Student: The target is a peptidase A2 domain-containing protein from Alphaproteobacteria, possibly just one domain of it: MRSILFRSGLIGLTFVFSQLAAAADDGDRLDDPVTLGYIENISVGKLGLELKGKLDTGADTSSVDARDVKVYKRGERDHWVKFRLVGKDGRSIRYDQNVRRFVQIKTKTGGTIRRPVIYLPICVGGVRGRAEVNLADREHFDYDFLVGREFLAHRINVDSSQMYAATEPCEQDDDE

The starting design is a 69-residue minibinder: MEDFTVFKRKKPSGSYRILILSRESGNYLKLLVKKDGSLLFKLKASSVESLKRMIKLAKKEIKKIKKKQ

Predicted complex (target, then binder):
């Protein structure tokens, strides 16, 4: 018992060193991308609609599960799209966005479908920006949002061994 | 005109990291706004016009940050 008590003091010193290393301000470097899991919460727009997302380094641009998709013209060369997103909490929000372009996607049956591509403001793990996103039917997948390299590059490292690794909040004040 | 996308991240330390990026040209301005008011930045611009655009966007973001403090 006497020698065991001295060893307990050494364990306490180990904890102190670990805590001191965690307090450093070295994380405030100019080139410091955040590491996130391959599955994360995606916050969309000012209303903060939360979707389940896959961070996919194999995809160039992003894709989101959208419902009631209606493309229409506001002018001769000016396409817009109305659509609805359904969040993890069941909240349903309607959007109306300018169509940047259309993409053709091959189906598993060999045909193609045409999807509108929009800009959508999002936040992932504290990283805010607009993403280039095609509107898709993703009802049959485990996730509603696929985040591609266009958003991930320079900002996010994806750790394939983790899910929901984000420690920084996305709610706040940033965009008006 | 060249199209720039602005990305931003507020760190737990209170610092803000901003990236202004053109995917078309590869031009960028990276900005760190520290809580003590100090600034660090790094940029690549292919023209004076691109440089002016990125600086204008960076000033806008710095102004937003100061408004919240």
């Amino acid at each position: 018992m006497r020698s065991i008590l001295f060893r307990s003091g050494l364990i306490g010193l180990t904890f102190v060193f670990s805590q001191l290393a965690a307090a450093a301000d070295d994380g405030d470097r100019l080139d410091d991308p955040v590491t996130l899991g391959y599955i994360e919460n995606i916050s969309v727009g000012k209303l903060g609609l939360e979707l389940k997302g896959k961070l996919d380094t194999g995809a160039d641009t992003s894709s989101v599960d959208a419902r009631d998709v209606k493309v229409y013209k506001r002018g001769e060369r000016d396409h817009w799209v109305k659509f609805r997103l359904v969040g993890k909490d069941g909240r349903s929000i309607r959007y109306d966005q300018n169509v940047r372009r259309f993409v053709q996607i091959k189906t598993k049956t060999g045909g193609t479908i045409r999807r509108p591509v929009i800009y959508l403001p999002i936040c992932v793990g504290g990283v805010r920006g607009r993403a280039e996103v095609n509107l898709a039917d993703r009802e049959h997948f485990d996730y509603d949002f696929l985040v591609g390299r266009e958003f991930l590059a320079h900002r996010i490292n994806v750790d394939s061994s983790q899910m929901y690794a984000a420690t920084e909040p996305c709610e706040q004040d940033d965009d008006e | 005109m060249e199209d720039f996308t602005v990305f931003k991240r507020k760190k737990p330390s209170g610092s803000y990291r901003i990236l202004i990026l053109s995917r078309e040209s590869g031009n960028y301005l990276k900005l760190l706004v520290k809580k003590d008011g100090s600034l660090l930045f790094k940029l690549k611009a292919s023209s004076v016009e691109s440089l002016k655009r990125m600086i204008k966007l960076a000033k806008k973001e710095i102004k937003k940050i100061k408004k919240k403090q």

Where do they meet?

Tutor: The binder's first strand pairs with the target's backbone at Arg128. Its sheet also faces the target's Phe151, His154 and Arg155, and an acidic loop that carries Leu30 among Asp28, Asp31 and Asp32. All structures and binding effects here are predicted; none is measured.

Student: Each round mutates the best binder so far, the template. What's the verdict on arginine 23 to phenylalanine?

Tutor: Unfavourable, with weaker predicted binding. Arg23, in a binder loop, forms a salt bridge with the target's Asp60 and rests against its Glu150. The variant has no reliable placement, plausibly because an uncharged ring suits those acids poorly.

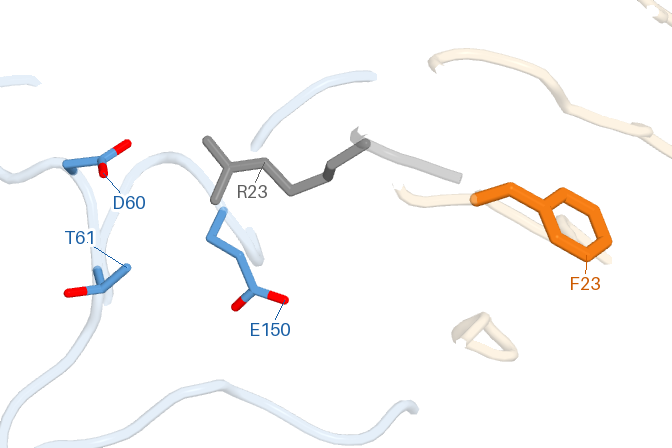
Arginine 23 to phenylalanine, overlaid on the earlier pose, with the old side chain gray, the new one orange, and target Asp60, Thr61 and Glu150 blue. The close-ups each come from a single predicted structure, whose polar contacts are dashed; the discussion ignores those that don't recur across predictions.

Student: True or false: relative to the template, phenylalanine 7 to isoleucine would favour binding.

Tutor: False; it is predicted to disfavour binding. Phe7, on the binder's first strand, nestles against the target's Gly129, Phe151 and Arg155. With isoleucine the docking is uncertain; a smaller, branched side chain may not cover that patch.

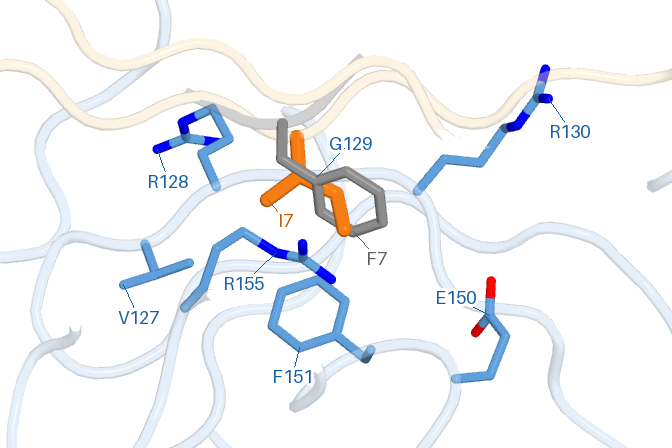
Phenylalanine 7 to isoleucine, with target Gly129, Phe151 and Arg155.

Student: Is binding worse or better with leucine 32 to tyrosine?

Tutor: Neither; it is modelled as about unchanged, so the template stays. The third-strand leucine lies against the target's Asp28 and Arg29, whereas tyrosine hydrogen-bonds to the backbone of its Gly27. Binder Lys11, Ser13 and Ser15 lose their polar links to Asp28, perhaps cancelling that gain.

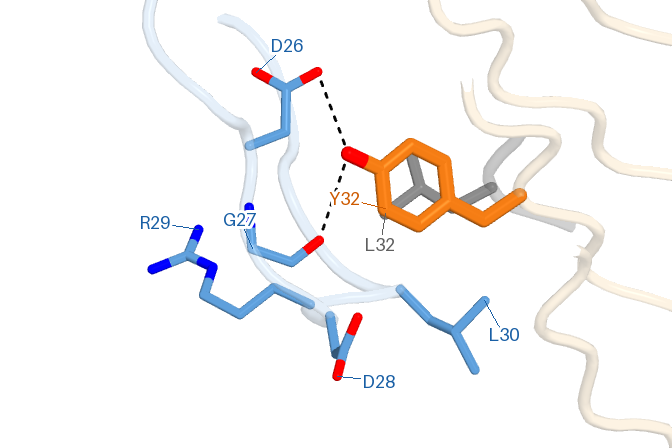
Leucine 32 to tyrosine, with target Gly27, Asp28 and Arg29.

Student: What happens to binding if we go with arginine 17 to tyrosine?

Tutor: Nothing really; the prediction is roughly unchanged, and arginine stays. From the second strand, it hydrogen-bonds to the target's backbone at Arg29 and Leu30 and touches its Asp32. Tyrosine instead leans on Leu30, while binder Lys34 gains a salt bridge to target Asp26. It looks like an even trade.

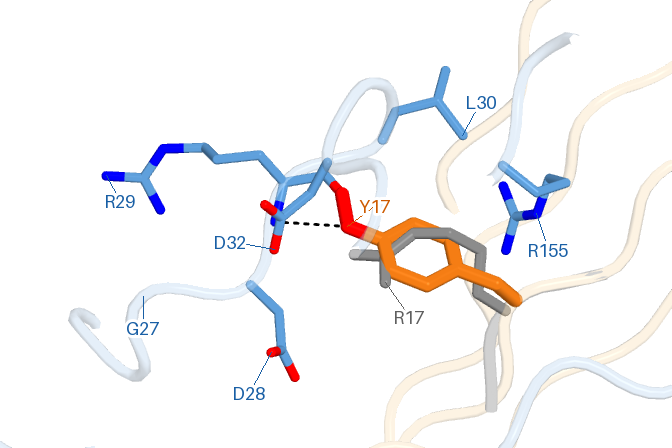
Arginine 17 to tyrosine, with target Arg29, Leu30 and Asp32.

Student: What's the verdict on serine 13 to leucine?

Tutor: Unfavourable, with weaker computed binding. This loop serine hydrogen-bonds to the target's Asp28. Leucine's side chain cannot, which may be why the variant finds no convincing fit.

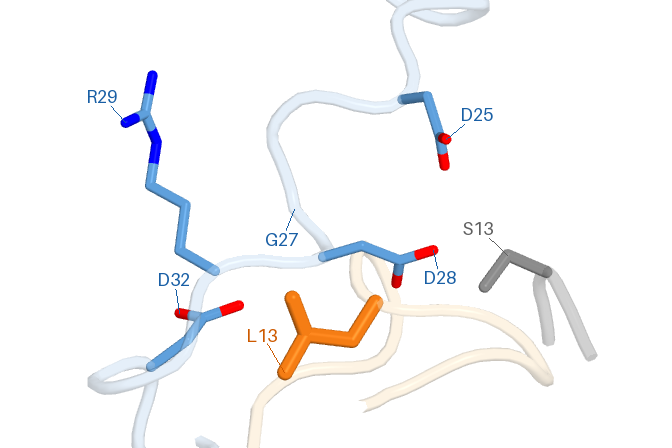
Serine 13 to leucine, overlaid on the earlier pose, with target Gly27, Asp28 and Arg29.

Student: True or false: threonine 5 to asparagine would favour binding.

Tutor: True, by the prediction, and Asn5 enters the template. The first-strand threonine hydrogen-bonds to and lies against the target's Arg130. Asparagine does both and adds a hydrogen bond to target Glu150. Its amide both donates and accepts hydrogen bonds, which seems to suit this pair of opposite charges.

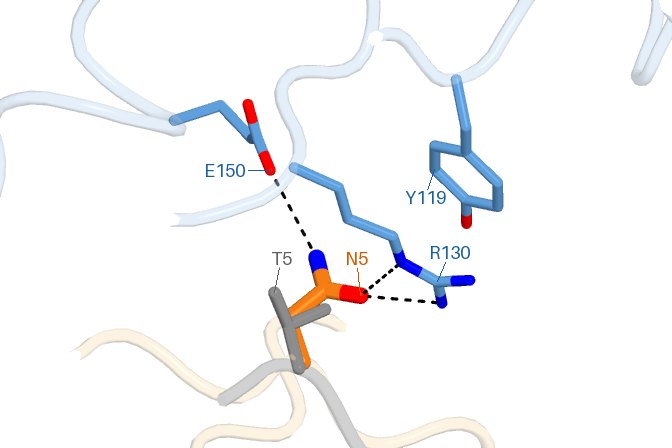
Threonine 5 to asparagine, with target Tyr119, Arg130 and Glu150.

Student: On this new template, is binding worse or better with arginine 23 to phenylalanine?

Tutor: Far worse, as modelled. Again the charge that pairs with target Asp60 is removed, and the binder cannot be placed with confidence. Its Asn5 apparently doesn't compensate.

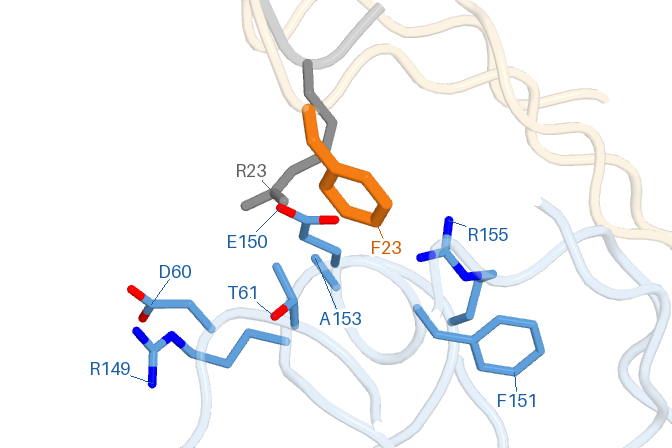
Arginine 23 to phenylalanine, with target Asp60, Thr61 and Glu150.

Student: What happens if we go with serine 13 to histidine?

Tutor: Predicted binding is roughly unchanged, so serine stays. Histidine preserves the hydrogen bond to target Asp28 and also presses against it, while binder Lys64 loses a salt bridge to target Asp175. Set beside leucine, this suggests hydrogen bonding matters more here than size.

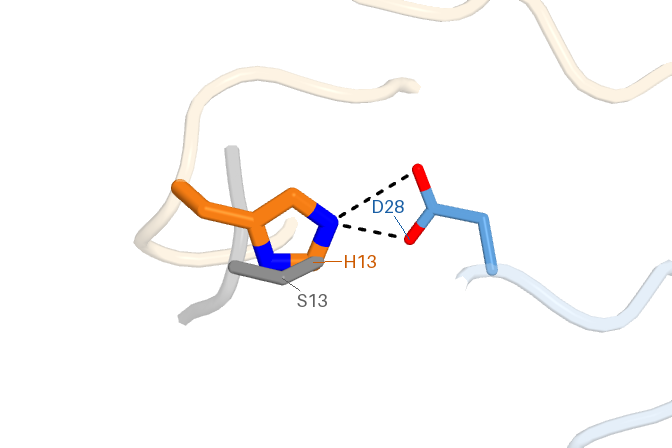
Serine 13 to histidine, with target Asp28.

Student: What's the verdict on phenylalanine 7 to leucine?

Tutor: Unfavourable; binding is expected to weaken. Leucine still reaches the target's Phe151 and Arg155 but misses its Gly129. Elsewhere, binder Lys30 gains contact with target His154, and binder Lys64 loses its hold on target Asp175. As with isoleucine, being hydrophobic seems insufficient without the broad ring.

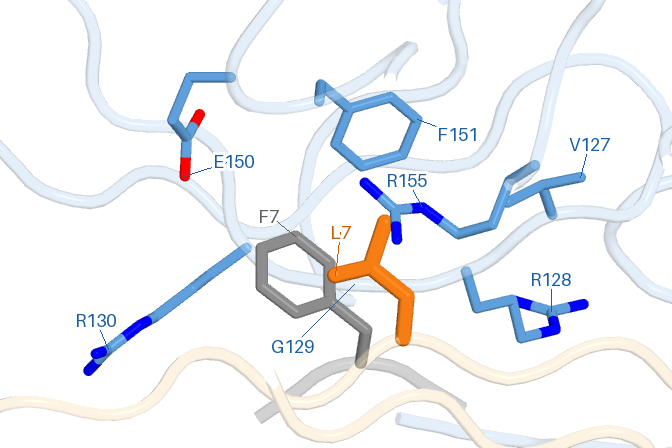
Phenylalanine 7 to leucine, with target Gly129, Phe151 and Arg155.

Student: True or false: leucine 19 to lysine would favour binding.

Tutor: False; it is computed to disfavour binding. This second-strand leucine sits against the target's His154 and Arg155. Lysine would bring a positive charge near that arginine, a possible reason the variant has no dependable pose.

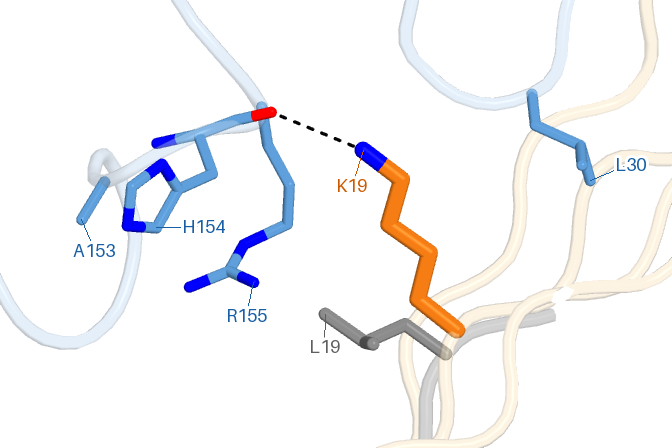
Leucine 19 to lysine, with target His154 and Arg155.

Student: Is binding worse or better with leucine 32 to proline?

Tutor: Far worse, in the prediction. Leucine's contacts with target Asp28 and Arg29 give way to an uncertain complex. Since tyrosine is tolerated, the backbone is the likelier problem: proline lacks an amide hydrogen and tends to disrupt strands.

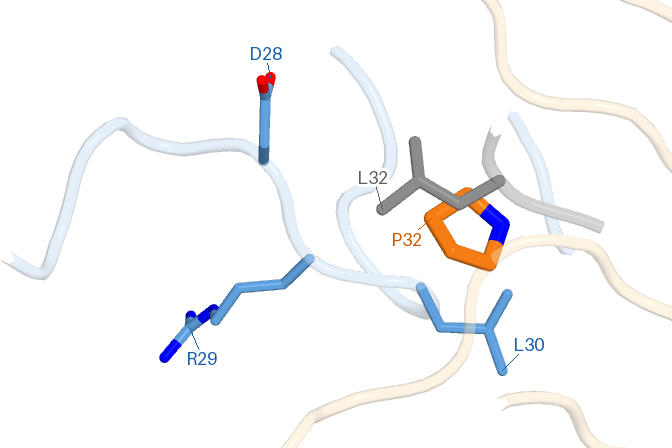
Leucine 32 to proline, overlaid on the earlier pose, with target Asp28, Arg29 and Leu30.

Student: What happens to binding if we go with arginine 9 to lysine?

Tutor: It is predicted to get much weaker. On the template's first strand, Arg9 forms a salt bridge with the target's Glu168, hydrogen-bonds to its Asp32 backbone and lies along its Val34 and Val127. Lysine keeps the charge, yet no clear binding arrangement emerges. Arginine's longer reach and forked tip probably let it make those contacts together.

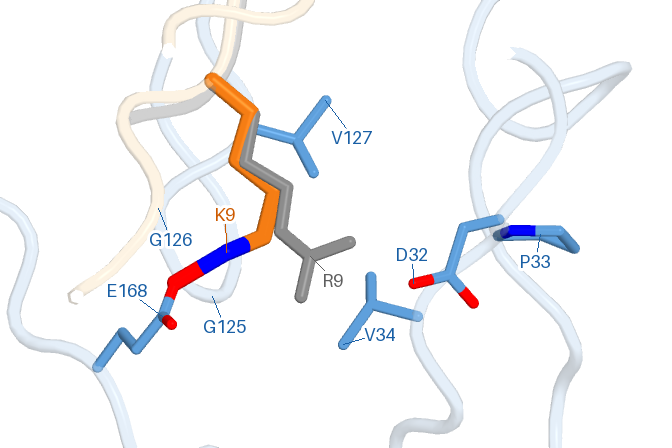
Arginine 9 to lysine, with target Asp32, Val34, Val127 and Glu168.

Student: What's the verdict on lysine 30 to alanine?

Tutor: Very unfavourable, with much weaker modelled binding. This third-strand lysine rests on the target's Leu30 and pairs its charge with the neighbouring Asp31. Alanine has neither the length nor the charge, which may explain its uncertain docking.

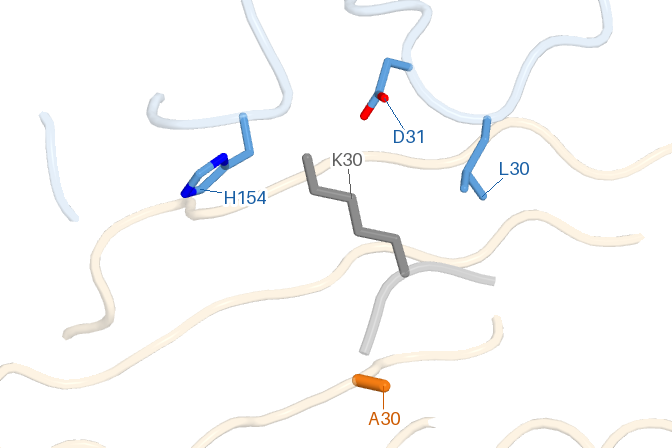
Lysine 30 to alanine, overlaid on the earlier pose, with target Leu30, Asp31 and His154.

Student: True or false: valine 6 to aspartate would favour binding.

Tutor: False; it is expected to disfavour binding strongly. The valine only grazes the target's Arg128, Gly129 and Arg130, and the variant has no trustworthy pose, so contacts don't explain this. Valine suits strands far better than aspartate, so the binder's first strand may be destabilised.

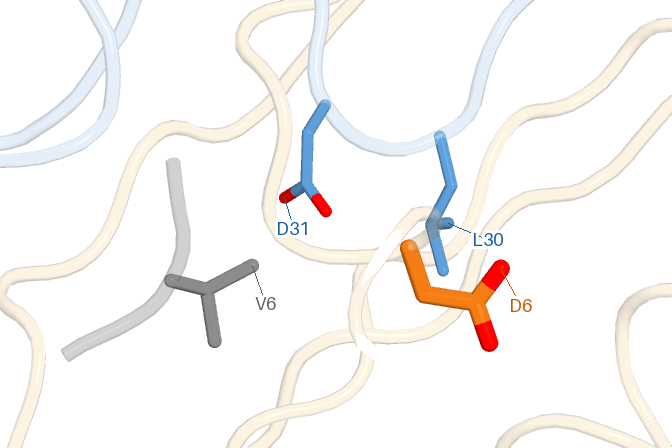
Valine 6 to aspartate, overlaid on the earlier pose, with target Leu30 and Asp31.

Student: Is binding worse or better with phenylalanine 7 to glutamate?

Tutor: Far worse, as computed. The ring covering target Gly129, Phe151 and Arg155 is gone, and no reliable fit is found. Partly burying a charge probably costs more than any attraction to Arg155 repays.

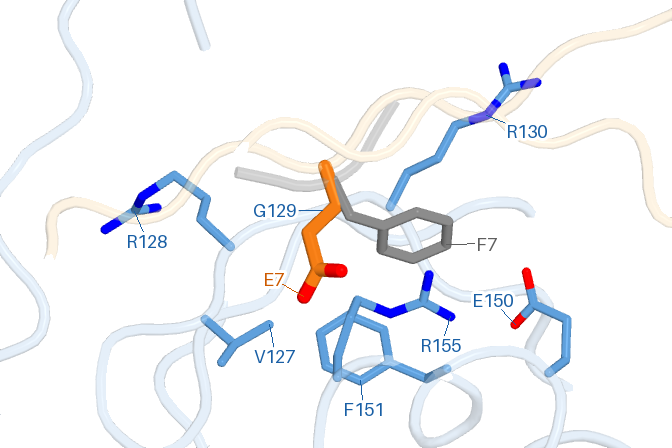
Phenylalanine 7 to glutamate, overlaid on the earlier pose, with target Gly129, Phe151 and Arg155.

Student: What happens if we go with asparagine 5 to aspartate?

Tutor: Predicted binding gets weaker. Aspartate forms a salt bridge with target Arg130 but gives up the packing there and the hydrogen bond to target Glu150. Binder Arg23 gains a salt bridge to Glu150, while binder Asp3 loses one to target Arg100. A neutral amide seems to serve both neighbours better.

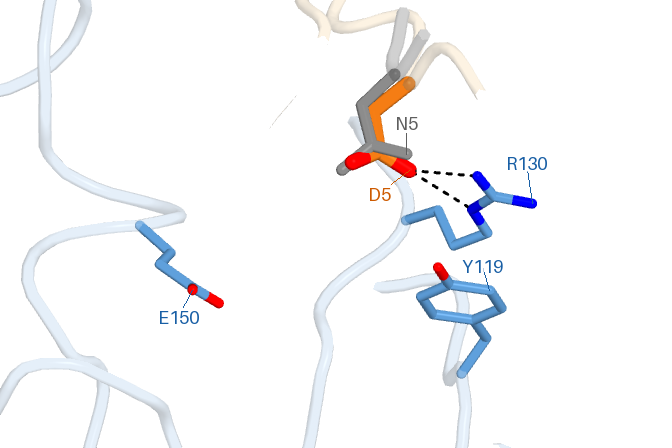
Asparagine 5 to aspartate, with target Tyr119, Arg130 and Glu150.

Student: What's the verdict on arginine 17 to leucine?

Tutor: Very favourable: predicted binding improves greatly, and Leu17 joins the template. Going into this round, arginine hydrogen-bonds to the target's backbone at Leu30 and Asp32 and leans on the latter. Leucine simply settles against Leu30. Binder Arg9 also loses contact with target Val34, and binder Lys64 its salt bridge to target Asp175. Tyrosine touches Leu30 too, without benefit, so that contact alone doesn't explain the gain; a compact nonpolar side chain may just fit better.

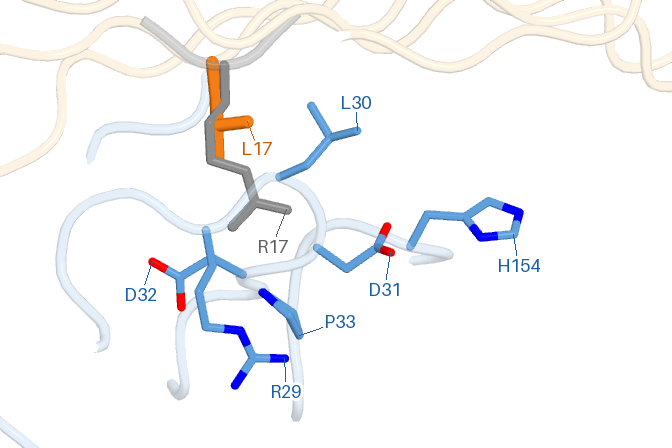
Arginine 17 to leucine, with target Arg29, Leu30 and Asp32.

Student: True or false: leucine 19 to phenylalanine would favour binding.

Tutor: True, as modelled, and Phe19 is kept. Leucine touches the target's His154 and Arg155, phenylalanine only His154, and binder Phe7 loses contact with target Gly129. The contacts alone don't account for the improvement, though an aromatic face may sit better against histidine.

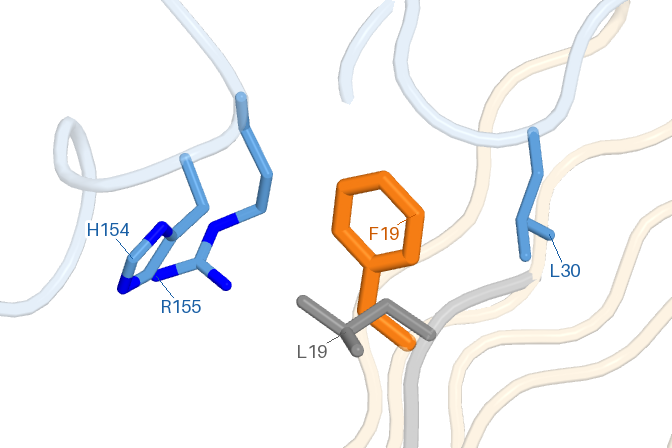
Leucine 19 to phenylalanine, with target Leu30, His154 and Arg155.

Student: Which design comes out best?

Tutor: The one combining threonine 5 to asparagine, arginine 17 to leucine and leucine 19 to phenylalanine. It is predicted to bind far better than the start, with a confidently modelled interface: MEDFNVFKRKKPSGSYLIFILSRESGNYLKLLVKKDGSLLFKLKASSVESLKRMIKLAKKEIKKIKKKQ

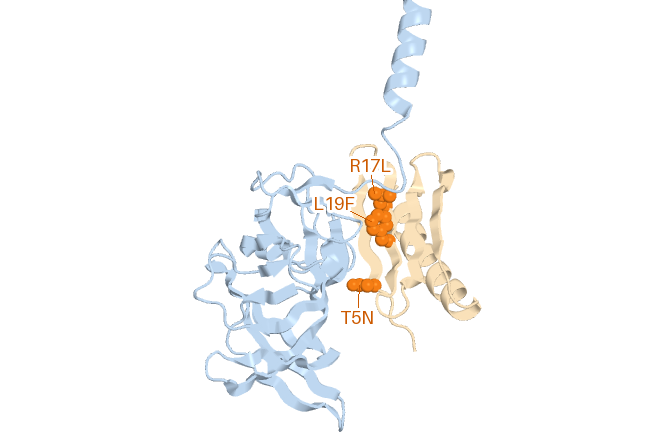
The whole final complex, with the target pale blue, the binder pale orange and the side chains that differ from the start as orange spheres.

Student: So what does this target want from a binder?

Tutor: The predictions favour a strand paired with the target's Arg128, and nonpolar side chains on the binder's sheet: a ring at 7 against target Phe151 and Arg155, leucine at 17 against target Leu30, and a ring at 19 against target His154.

Around these, they favour partners for the target's acids: arginine at binder position 9 for Glu168, arginine at 23 for Asp60, lysine at 30 for Asp31, and a hydrogen-bonding side chain at 13 for Asp28. At 5, they prefer an amide linking the target's Arg130 and Glu150.

They argue against putting lysine at binder positions 9 or 19, acids at 5, 6 or 7, smaller aliphatic side chains at 7, or proline at 32, and against nonpolar replacements at 13, 23 and 30.